A glutamate sits on the first strand of a RelE/ParE family toxin from Bacteroidota, an acidic side chain just ahead of two isoleucines and a leucine. Nearby helices add a mix of greasy and charged residues. This toxin, from a type II toxin-antitoxin system, is our target, and the binder is a nanobody.

Target sequence: MEYEIILHPEAEKEYLKACVWYEKKVVGLGHRFKNAVLEQLQLIKEKPEHYPVKKRNYRESNVDIFPYLVVYKVNKERGFIYIVSIFHTSKNPKKKYRT

Starting nanobody: QVQLQESGGGLVQAGDSLRLSCTTSGSPLSNYGMGWFRQAPGEEREFGASIGRLGLTYYADSVKGRFTISRDNAKNTVYLQMNSLKAEDTAVYYCAAVRSYRLTKLESYRYWGQGTQVTVSS

Structure prediction before any mutation:
Amino acid sequence: MEYEIILHPEAEKEYLKACVWYEKKVVGLGHRFKNAVLEQLQLIKEKPEHYPVKKRNYRESNVDIFPYLVVYKVNKERGFIYIVSIFHTSKNPKKKYRT
Amino acid sequence: QVQLQESGGGLVQAGDSLRLSCTTSGSPLSNYGMGWFRQAPGEEREFGASIGRLGLTYYADSVKGRFTISRDNAKNTVYLQMNSLKAEDTAVYYCAAVRSYRLTKLESYRYWGQGTQVTVSS
Repeated sequence: MEYEIILHPEAEKEYLKACVWYEKKVVGLGHRFKNAVLEQLQLIKEKPEHYPVKKRNYRESNVDIFPYLVVYKVNKERGFIYIVSIFHTSKNPKKKYRT
Repeated sequence: QVQLQESGGGLVQAGDSLRLSCTTSGSPLSNYGMGWFRQAPGEEREFGASIGRLGLTYYADSVKGRFTISRDNAKNTVYLQMNSLKAEDTAVYYCAAVRSYRLTKLESYRYWGQGTQVTVSS
């Protein structure tokens, strides 16, 4: 069984807000952003330790084409991946880790 | 409280396809992760497929590649497309809803439909 993805509630809000924002800029762009995030989440699910550890146990993976990072932790014991942030790279980097 | 109604079950031949639907009412589908579980006679209910609020999907090994779960939040409906059906797919299929993120665990699901029978003959 693959790892299960668990989204922090604030990461979900960030993601949905970004989807709306992109769709308002260009029709269909929110959809493209959604697909790019889902593709990245699928890659993380399949190989959770592929992407580098940046700080403590947090890992970061780029969302292709978009200026966003998926920030996550792996719980190998319980078989889940916790998505802490879907983070716009132009924002304050101290907010990435929700610490 | 969300309420769930399955439909689309029936009798089919091995190799056929069938699409199950699960319609939500009382609360928007968008609030939930959704799963399909199945129970053959004399057996425990088992995980089949699930789909999260973001659209990320999970499948039991026994159905991976043959079944596809999808959701249409605007229609408050979740679908299970079942292709290349086998006799061992014969079961009552239950739609279920969960507010947490543990989408493959039967014990996480709080809300259940009454089930729809799928029978696959040789």

Every structure and outcome here is computed rather than measured, so even a believable effect on binding remains a prediction. Numbering runs sequentially along each chain, and all substitutions are in the nanobody. Each round is compared with the reference, the best design so far. Initially that is the starting nanobody, which has no reliably modelled position on the toxin.

Round 1 tries R102D in CDR3, which is predicted to be damaging. Aspartate reverses the charge and shortens the side chain, but neither version docks convincingly, so no particular contact can be blamed.

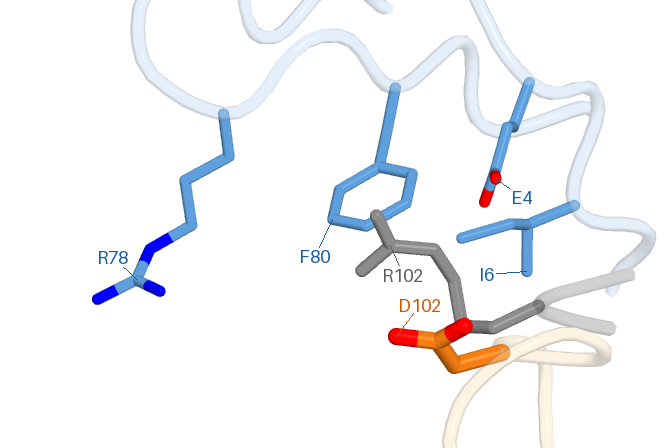
R102D near the target's Glu4, Ile6, Arg78 and Phe80, with the old side chain in gray, the new one in orange and target residues in blue. The close-ups each come from a single predicted structure, whose polar contacts are dashed; some don't hold up in repeat predictions, and the text doesn't count them.

In round 2, R53I is predicted to be tolerated, with no real gain. A positive charge in CDR2 gives way to a branched hydrocarbon, and the nanobody's placement stays uncertain.

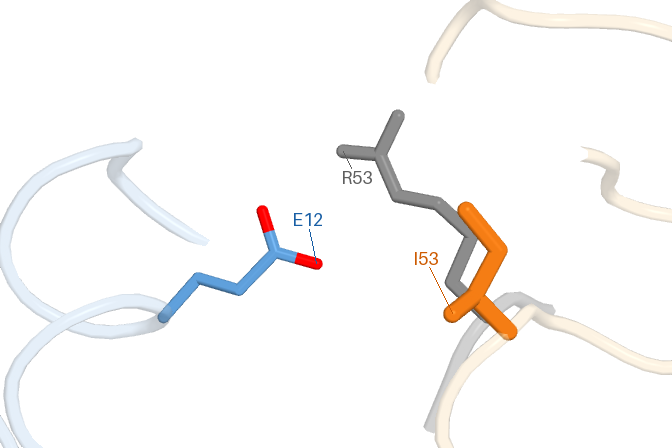
R53I beside the target's Glu12.

Round 3 brings L56W, and the prediction hardly moves. A large aromatic side chain at this CDR2 position does not settle the pose, so the reference stands.

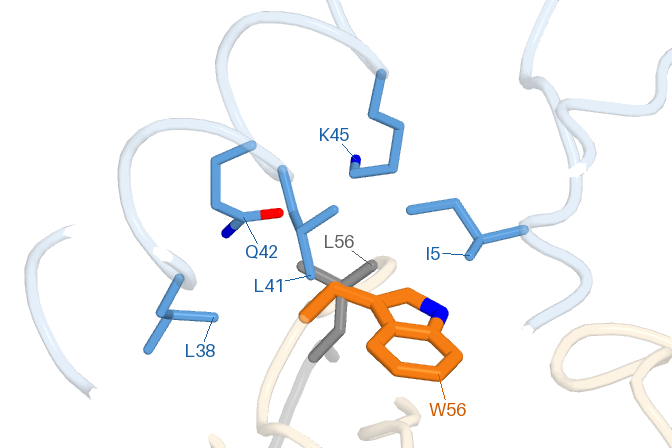
L56W with the target's Ile5, Leu38, Leu41, Gln42 and Lys45.

Y58T, in round 4, also comes out about level. Threonine keeps a hydroxyl in CDR2 while giving up the ring. Without a credible complex, though, a tie says little about what the position needs.

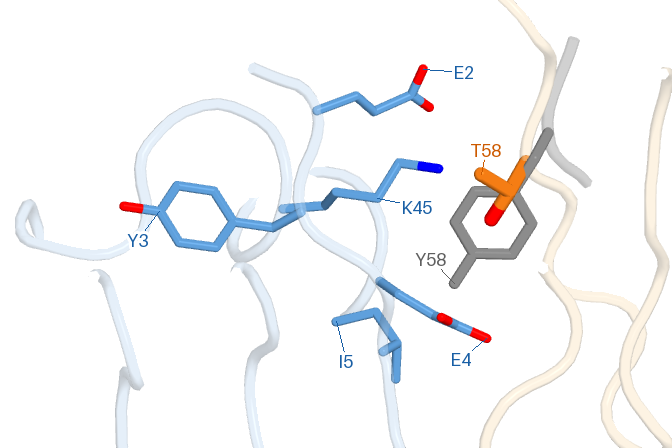
Y58T near target residues Glu2 to Ile5 and Lys45.

Round 5 combines L56T+Y59Q+Y101F and is predicted to bind worse. Two CDR2 side chains become smaller and more polar, and a CDR3 tyrosine loses its hydroxyl. There are no dependable contacts to explain the decline.

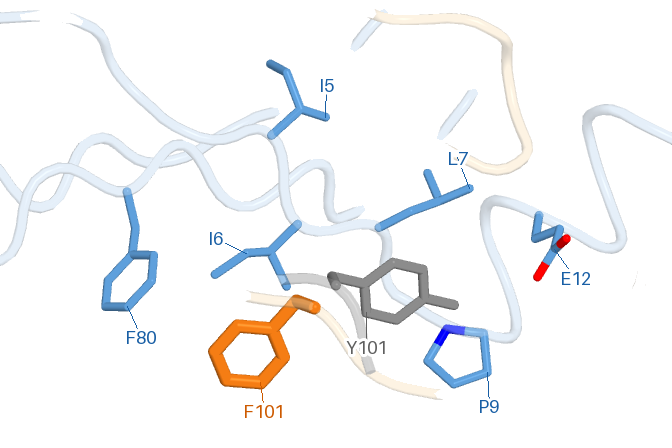
Y101F near the target's Ile5, Ile6, Leu7, Pro9, Glu12 and Phe80.

In round 6, Y58V+L103Y+T104D is predicted to be damaging. CDR2 loses a ring while CDR3 gains one, along with a negative charge. The pose is still unresolved, and the three effects cannot be separated.

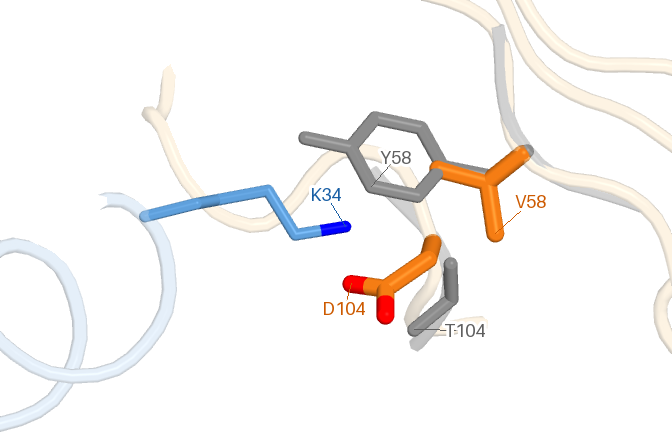
Y58V and T104D with the target's Lys34, the old binder overlaid on the new pose.

Round 7 tests L56Y, which is predicted to bind worse. Like tryptophan, tyrosine fails to produce a convincing complex, though why it fares less well is unclear.

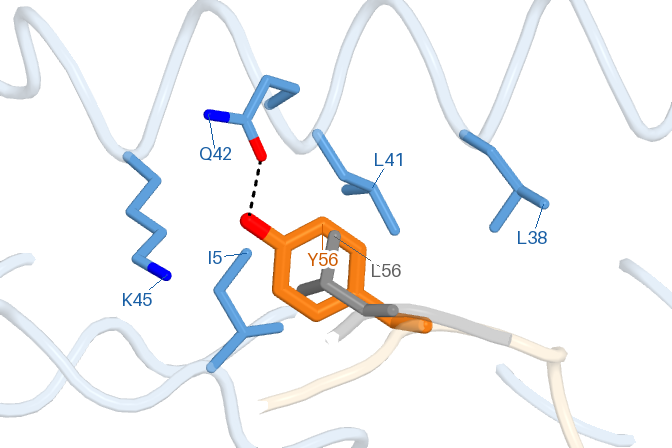
L56Y with the target's Ile5, Leu38, Leu41, Gln42 and Lys45.

With Y101R in round 8, the modelled interface improves, and this design becomes the reference. The new CDR3 arginine only grazes the target's Glu4, so its own contacts hardly explain the gain. Its charge may suit the acidic strand, or removing the ring may let the loop settle.

There is now a pose to read. In CDR2, Leu54 rests against the target's Leu7 and Tyr15, Leu56 meets Ile5, Leu41 and Gln42, and Tyr58 reaches the first strand. In CDR3, Arg102, Leu103 and Thr104 gather around the target's Glu4.

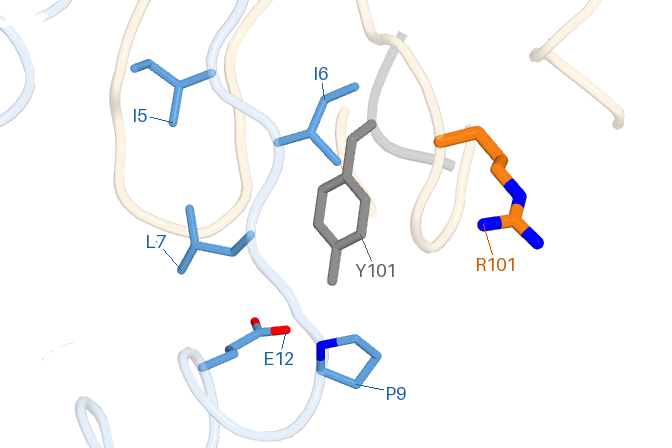
Y101R near the target's Ile5, Ile6, Leu7, Pro9 and Glu12.

Round 9 tries L54I+L56M+T104Y, a set predicted to be tolerated but no better. Ile54 adds the target's Glu12 and Leu38 to the old leucine's contacts, and Met56 gains Leu38 and Lys45 while leaving Gln42. Tyr104 reaches the target's Met1 but lacks threonine's hydrogen bond to Glu4. The nanobody's Arg102 also trades its packing and salt bridge with Glu4 for a backbone hydrogen bond. Gains and losses may cancel, and the reference is unchanged.

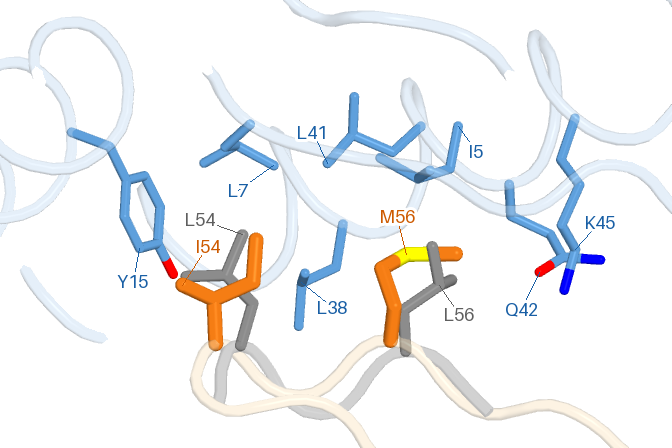
L54I and L56M among the target's Ile5, Leu7, Tyr15, Leu38, Leu41, Gln42 and Lys45.

Round 10 introduces T57E+Y58R+L103F, and the modelled interface deteriorates sharply. In the reference, the backbones of Thr57 and Leu103 hydrogen-bond to the target's Lys45 and Glu4, respectively. Tyr58 lies against Glu2, Glu4 and Lys45 and bonds to the backbone of Ile5. The variant no longer has a trustworthy pose, and any of the three substitutions could be responsible.

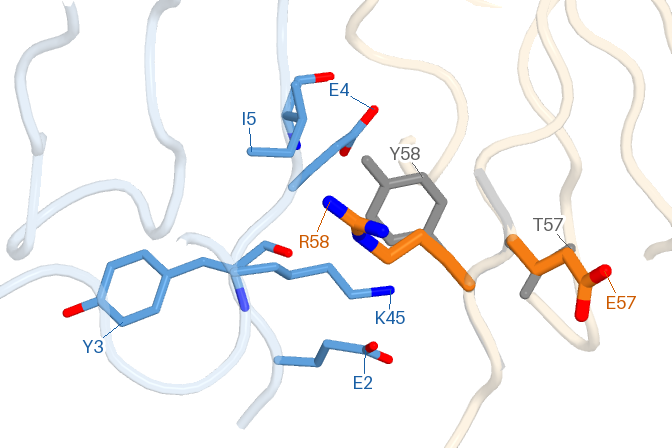
Y58R and T57E near target residues Glu2 to Ile5 and Lys45, the variant overlaid on the earlier pose.

In round 11, L56M+R101Q is predicted to be advantageous. Flexible Met56 keeps leucine's contacts and extends to the target's Lys45. Where arginine scarcely made contact, Gln101 lies against the target's Ile6 and hydrogen-bonds to the backbone of Leu7. A neutral amide seems well suited to this strand, and position 101 evidently needs no positive charge. Either substitution could account for the gain, and both enter the reference.

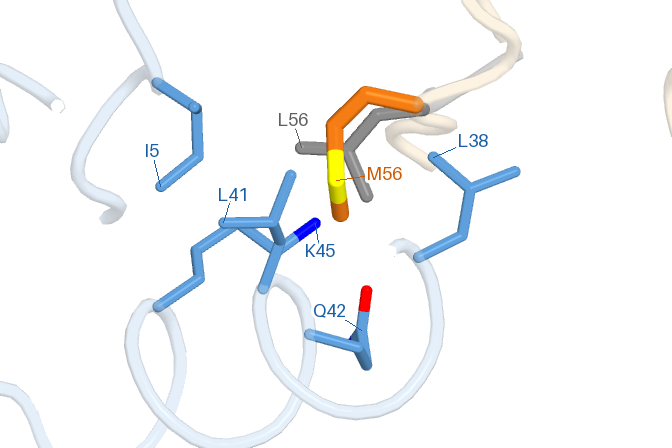
L56M with the target's Ile5, Leu38, Leu41, Gln42 and Lys45.

Round 12 makes Y58F, which is predicted to bind far worse. Phenylalanine still touches the target's Glu4 and Lys45 and now packs against Ile5, but the Glu2 contact and the hydrogen bond to Ile5's backbone are gone. Only a hydroxyl has been removed, which suggests that this bond anchors CDR2. The tie for Y58T came before there was a stable pose to lose.

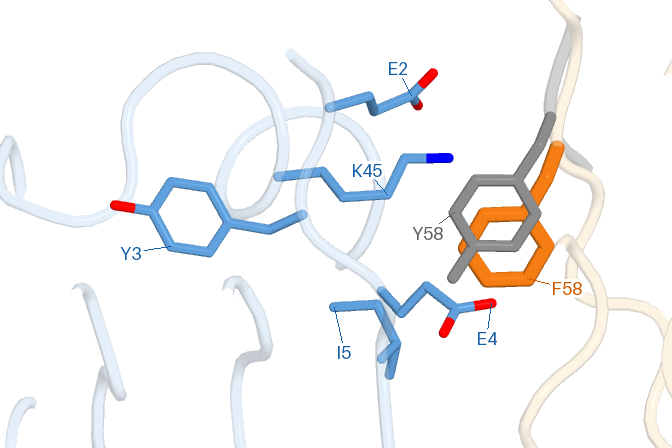
Y58F near target residues Glu2 to Ile5 and Lys45.

R102D returns in round 13 and is predicted to be severely damaging. Arg102 lies along the target's Glu4 and Ile6 and forms a salt bridge with Glu4. With aspartate, the nanobody cannot be placed reliably, plausibly because attraction has turned into repulsion.

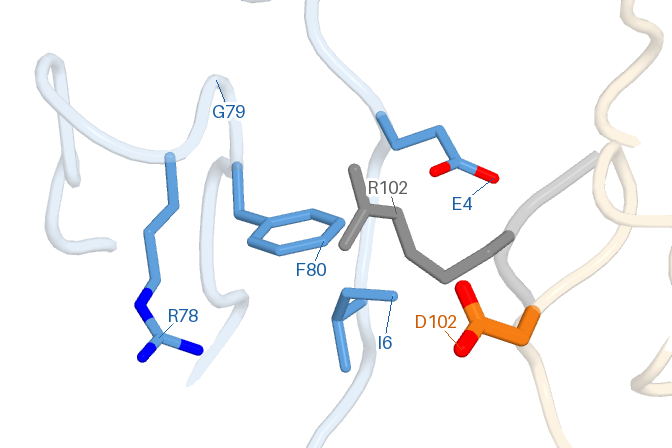
R102D near the target's Glu4, Ile6, Arg78, Gly79 and Phe80.

Round 14 pairs T104I+L106P, and the modelled interface improves, giving a new reference. Ile104 keeps the backbone hydrogen bond and packing with the target's Glu4 but gives up threonine's side-chain bond. Position 106 has no lasting contact with the toxin before or after. Proline might stiffen CDR3, but the contacts themselves do not explain the gain.

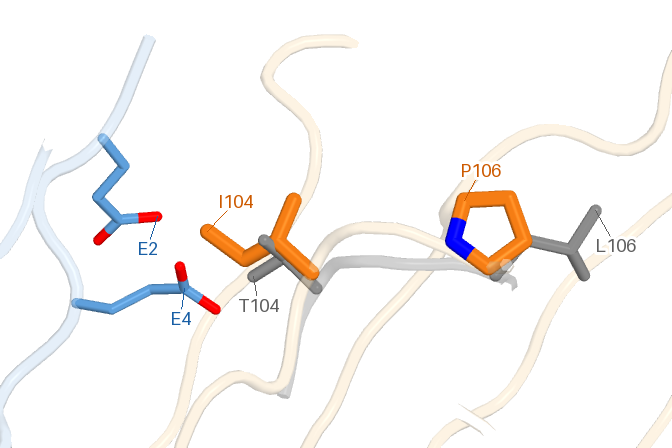
T104I and L106P, with the target's Glu2 and Glu4.

In round 15, R102N is predicted to bind much worse. In the current reference, Arg102 supplements its packing and salt bridge with a hydrogen bond to the backbone of the target's Arg78. Short, neutral asparagine merely brushes Glu4, Ile6 and Phe80. Avoiding a negative charge is apparently not enough here.

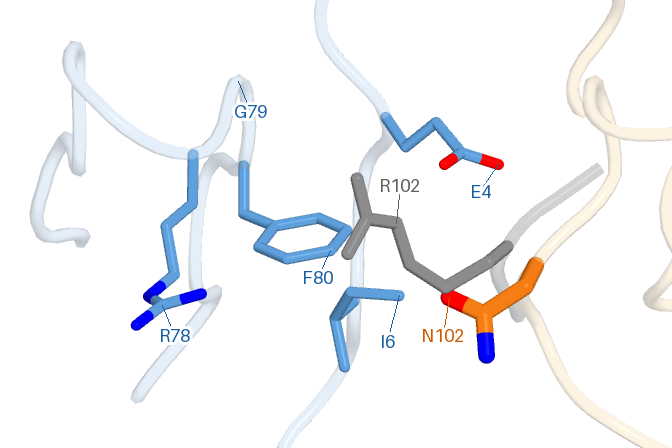
R102N near the target's Glu4, Ile6, Arg78, Gly79 and Phe80.

With M56L+R102S in round 16, the modelled interface deteriorates greatly. Leu56 touches the target's Ile5 and Leu41, where methionine had settled against Leu38 and Leu41. Ser102 hydrogen-bonds to Glu4 but loses the salt bridge, the packing and the link to Arg78. Elsewhere, the nanobody's Leu54 shifts from Glu12 to Leu7, and Gln101 loses its hold on the strand. Since leucine served at 56 in an earlier reference, the missing arginine is the likelier cause, though it is not isolated here.

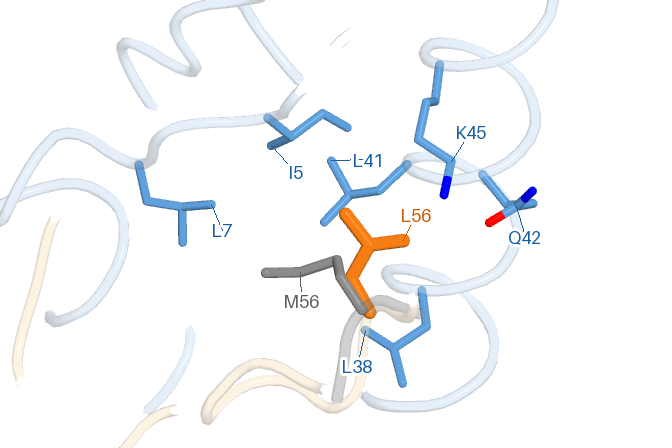
M56L among the target's Ile5, Leu7, Leu38, Leu41, Gln42 and Lys45.

Round 17 tries L54I+I104Y+S108N, which is predicted to bind better and becomes the reference. Ile54 adds the target's Leu7 and Leu38 to its contacts with Glu12 and Tyr15, apparently filling a largely hydrophobic patch. Tyr104 loses the backbone bond to Glu4 but spreads over Met1, Glu2 and Glu4 and hydrogen-bonds to Glu2's backbone, while the nanobody's Tyr58 lets go of Glu2. Position 108 makes no persistent contact as either residue.

Ile54 and Tyr104 also appeared in the round 9 tie. This time Arg102 keeps its salt bridge, which may matter, although the designs differ elsewhere too.

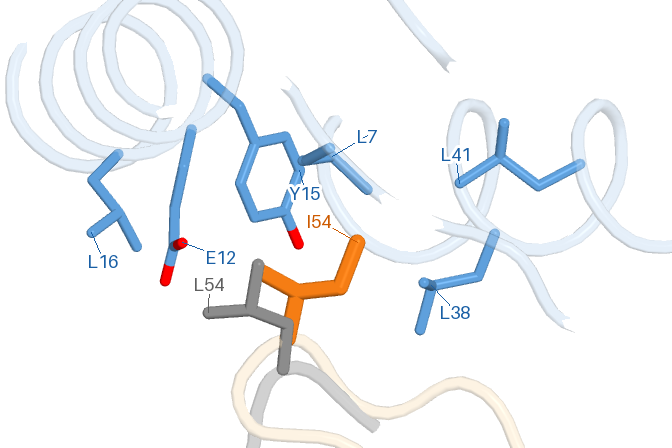
L54I among the target's Leu7, Glu12, Tyr15, Leu16, Leu38 and Leu41.

In round 18, R53N+G55S+R102Y is predicted to be highly damaging. Asn53 loses arginine's salt bridge to the target's Glu12, and Ser55 only skims Lys34 and Leu38, adding little over glycine. Tyr102 rests on Ile6 and Phe80 but gives up Glu4 and Arg78, and the nanobody's Tyr104 no longer packs against Glu2. Losing both salt bridges is a likely explanation, though the blame cannot be divided.

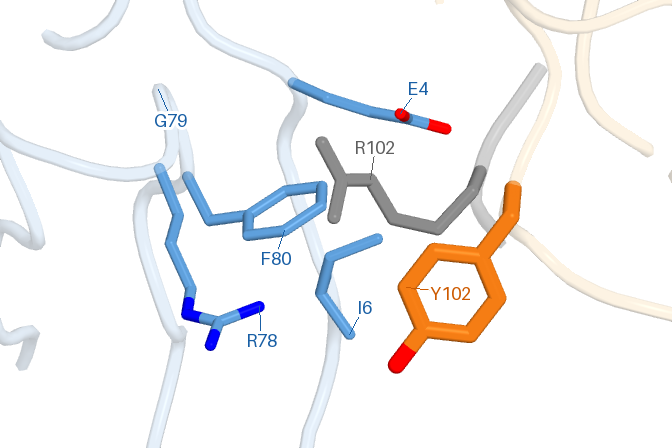
R102Y near the target's Glu4, Ile6, Arg78, Gly79 and Phe80.

The best design overall comes from round 17 and differs from the start by L54I+L56M+Y101Q+T104Y+L106P+S108N. It has a confidently modelled interface and is predicted to bind far better than the starting nanobody.

Final nanobody: QVQLQESGGGLVQAGDSLRLSCTTSGSPLSNYGMGWFRQAPGEEREFGASIGRIGMTYYADSVKGRFTISRDNAKNTVYLQMNSLKAEDTAVYYCAAVRSQRLYKPENYRYWGQGTQVTVSS

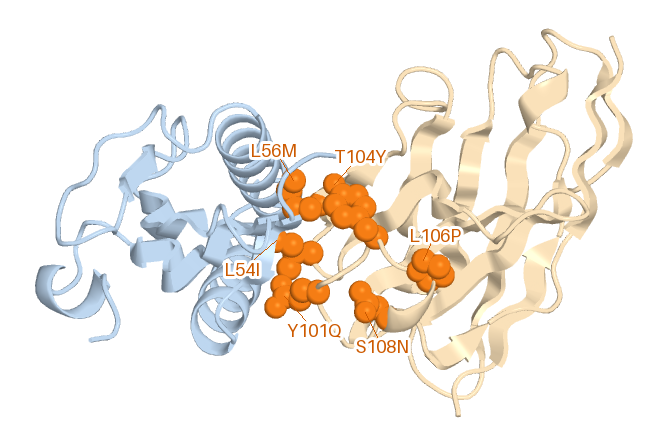
The whole final complex, with the target in pale blue, the binder in pale orange and side chains that differ from the start as orange spheres.

The predictions favor a binder that grips the toxin's first strand and covers the neighboring helices. The clearest needs are a long, positive arginine at 102, paired with the target's Glu4, and a tyrosine at 58, whose hydroxyl reaches the backbone of Ile5. Gln101 and Tyr104 extend that grip with packing and hydrogen bonds to the backbone at Leu7 and Glu2, while the backbones of Thr57 and Leu103 engage Lys45 and Glu4.

Toward the helices, the models favor nonaromatic hydrophobic side chains, with Ile54 against the target's Leu7, Tyr15 and Leu38, and Met56 against Ile5, Leu38 and Leu41. Arg53 supplies a positive partner for Glu12. These choices, like those at 101 and 104, are less certain because their support comes from combined substitutions. Above all, the predictions argue against making position 102 acidic, short or neutral, and against removing the hydroxyl at 58.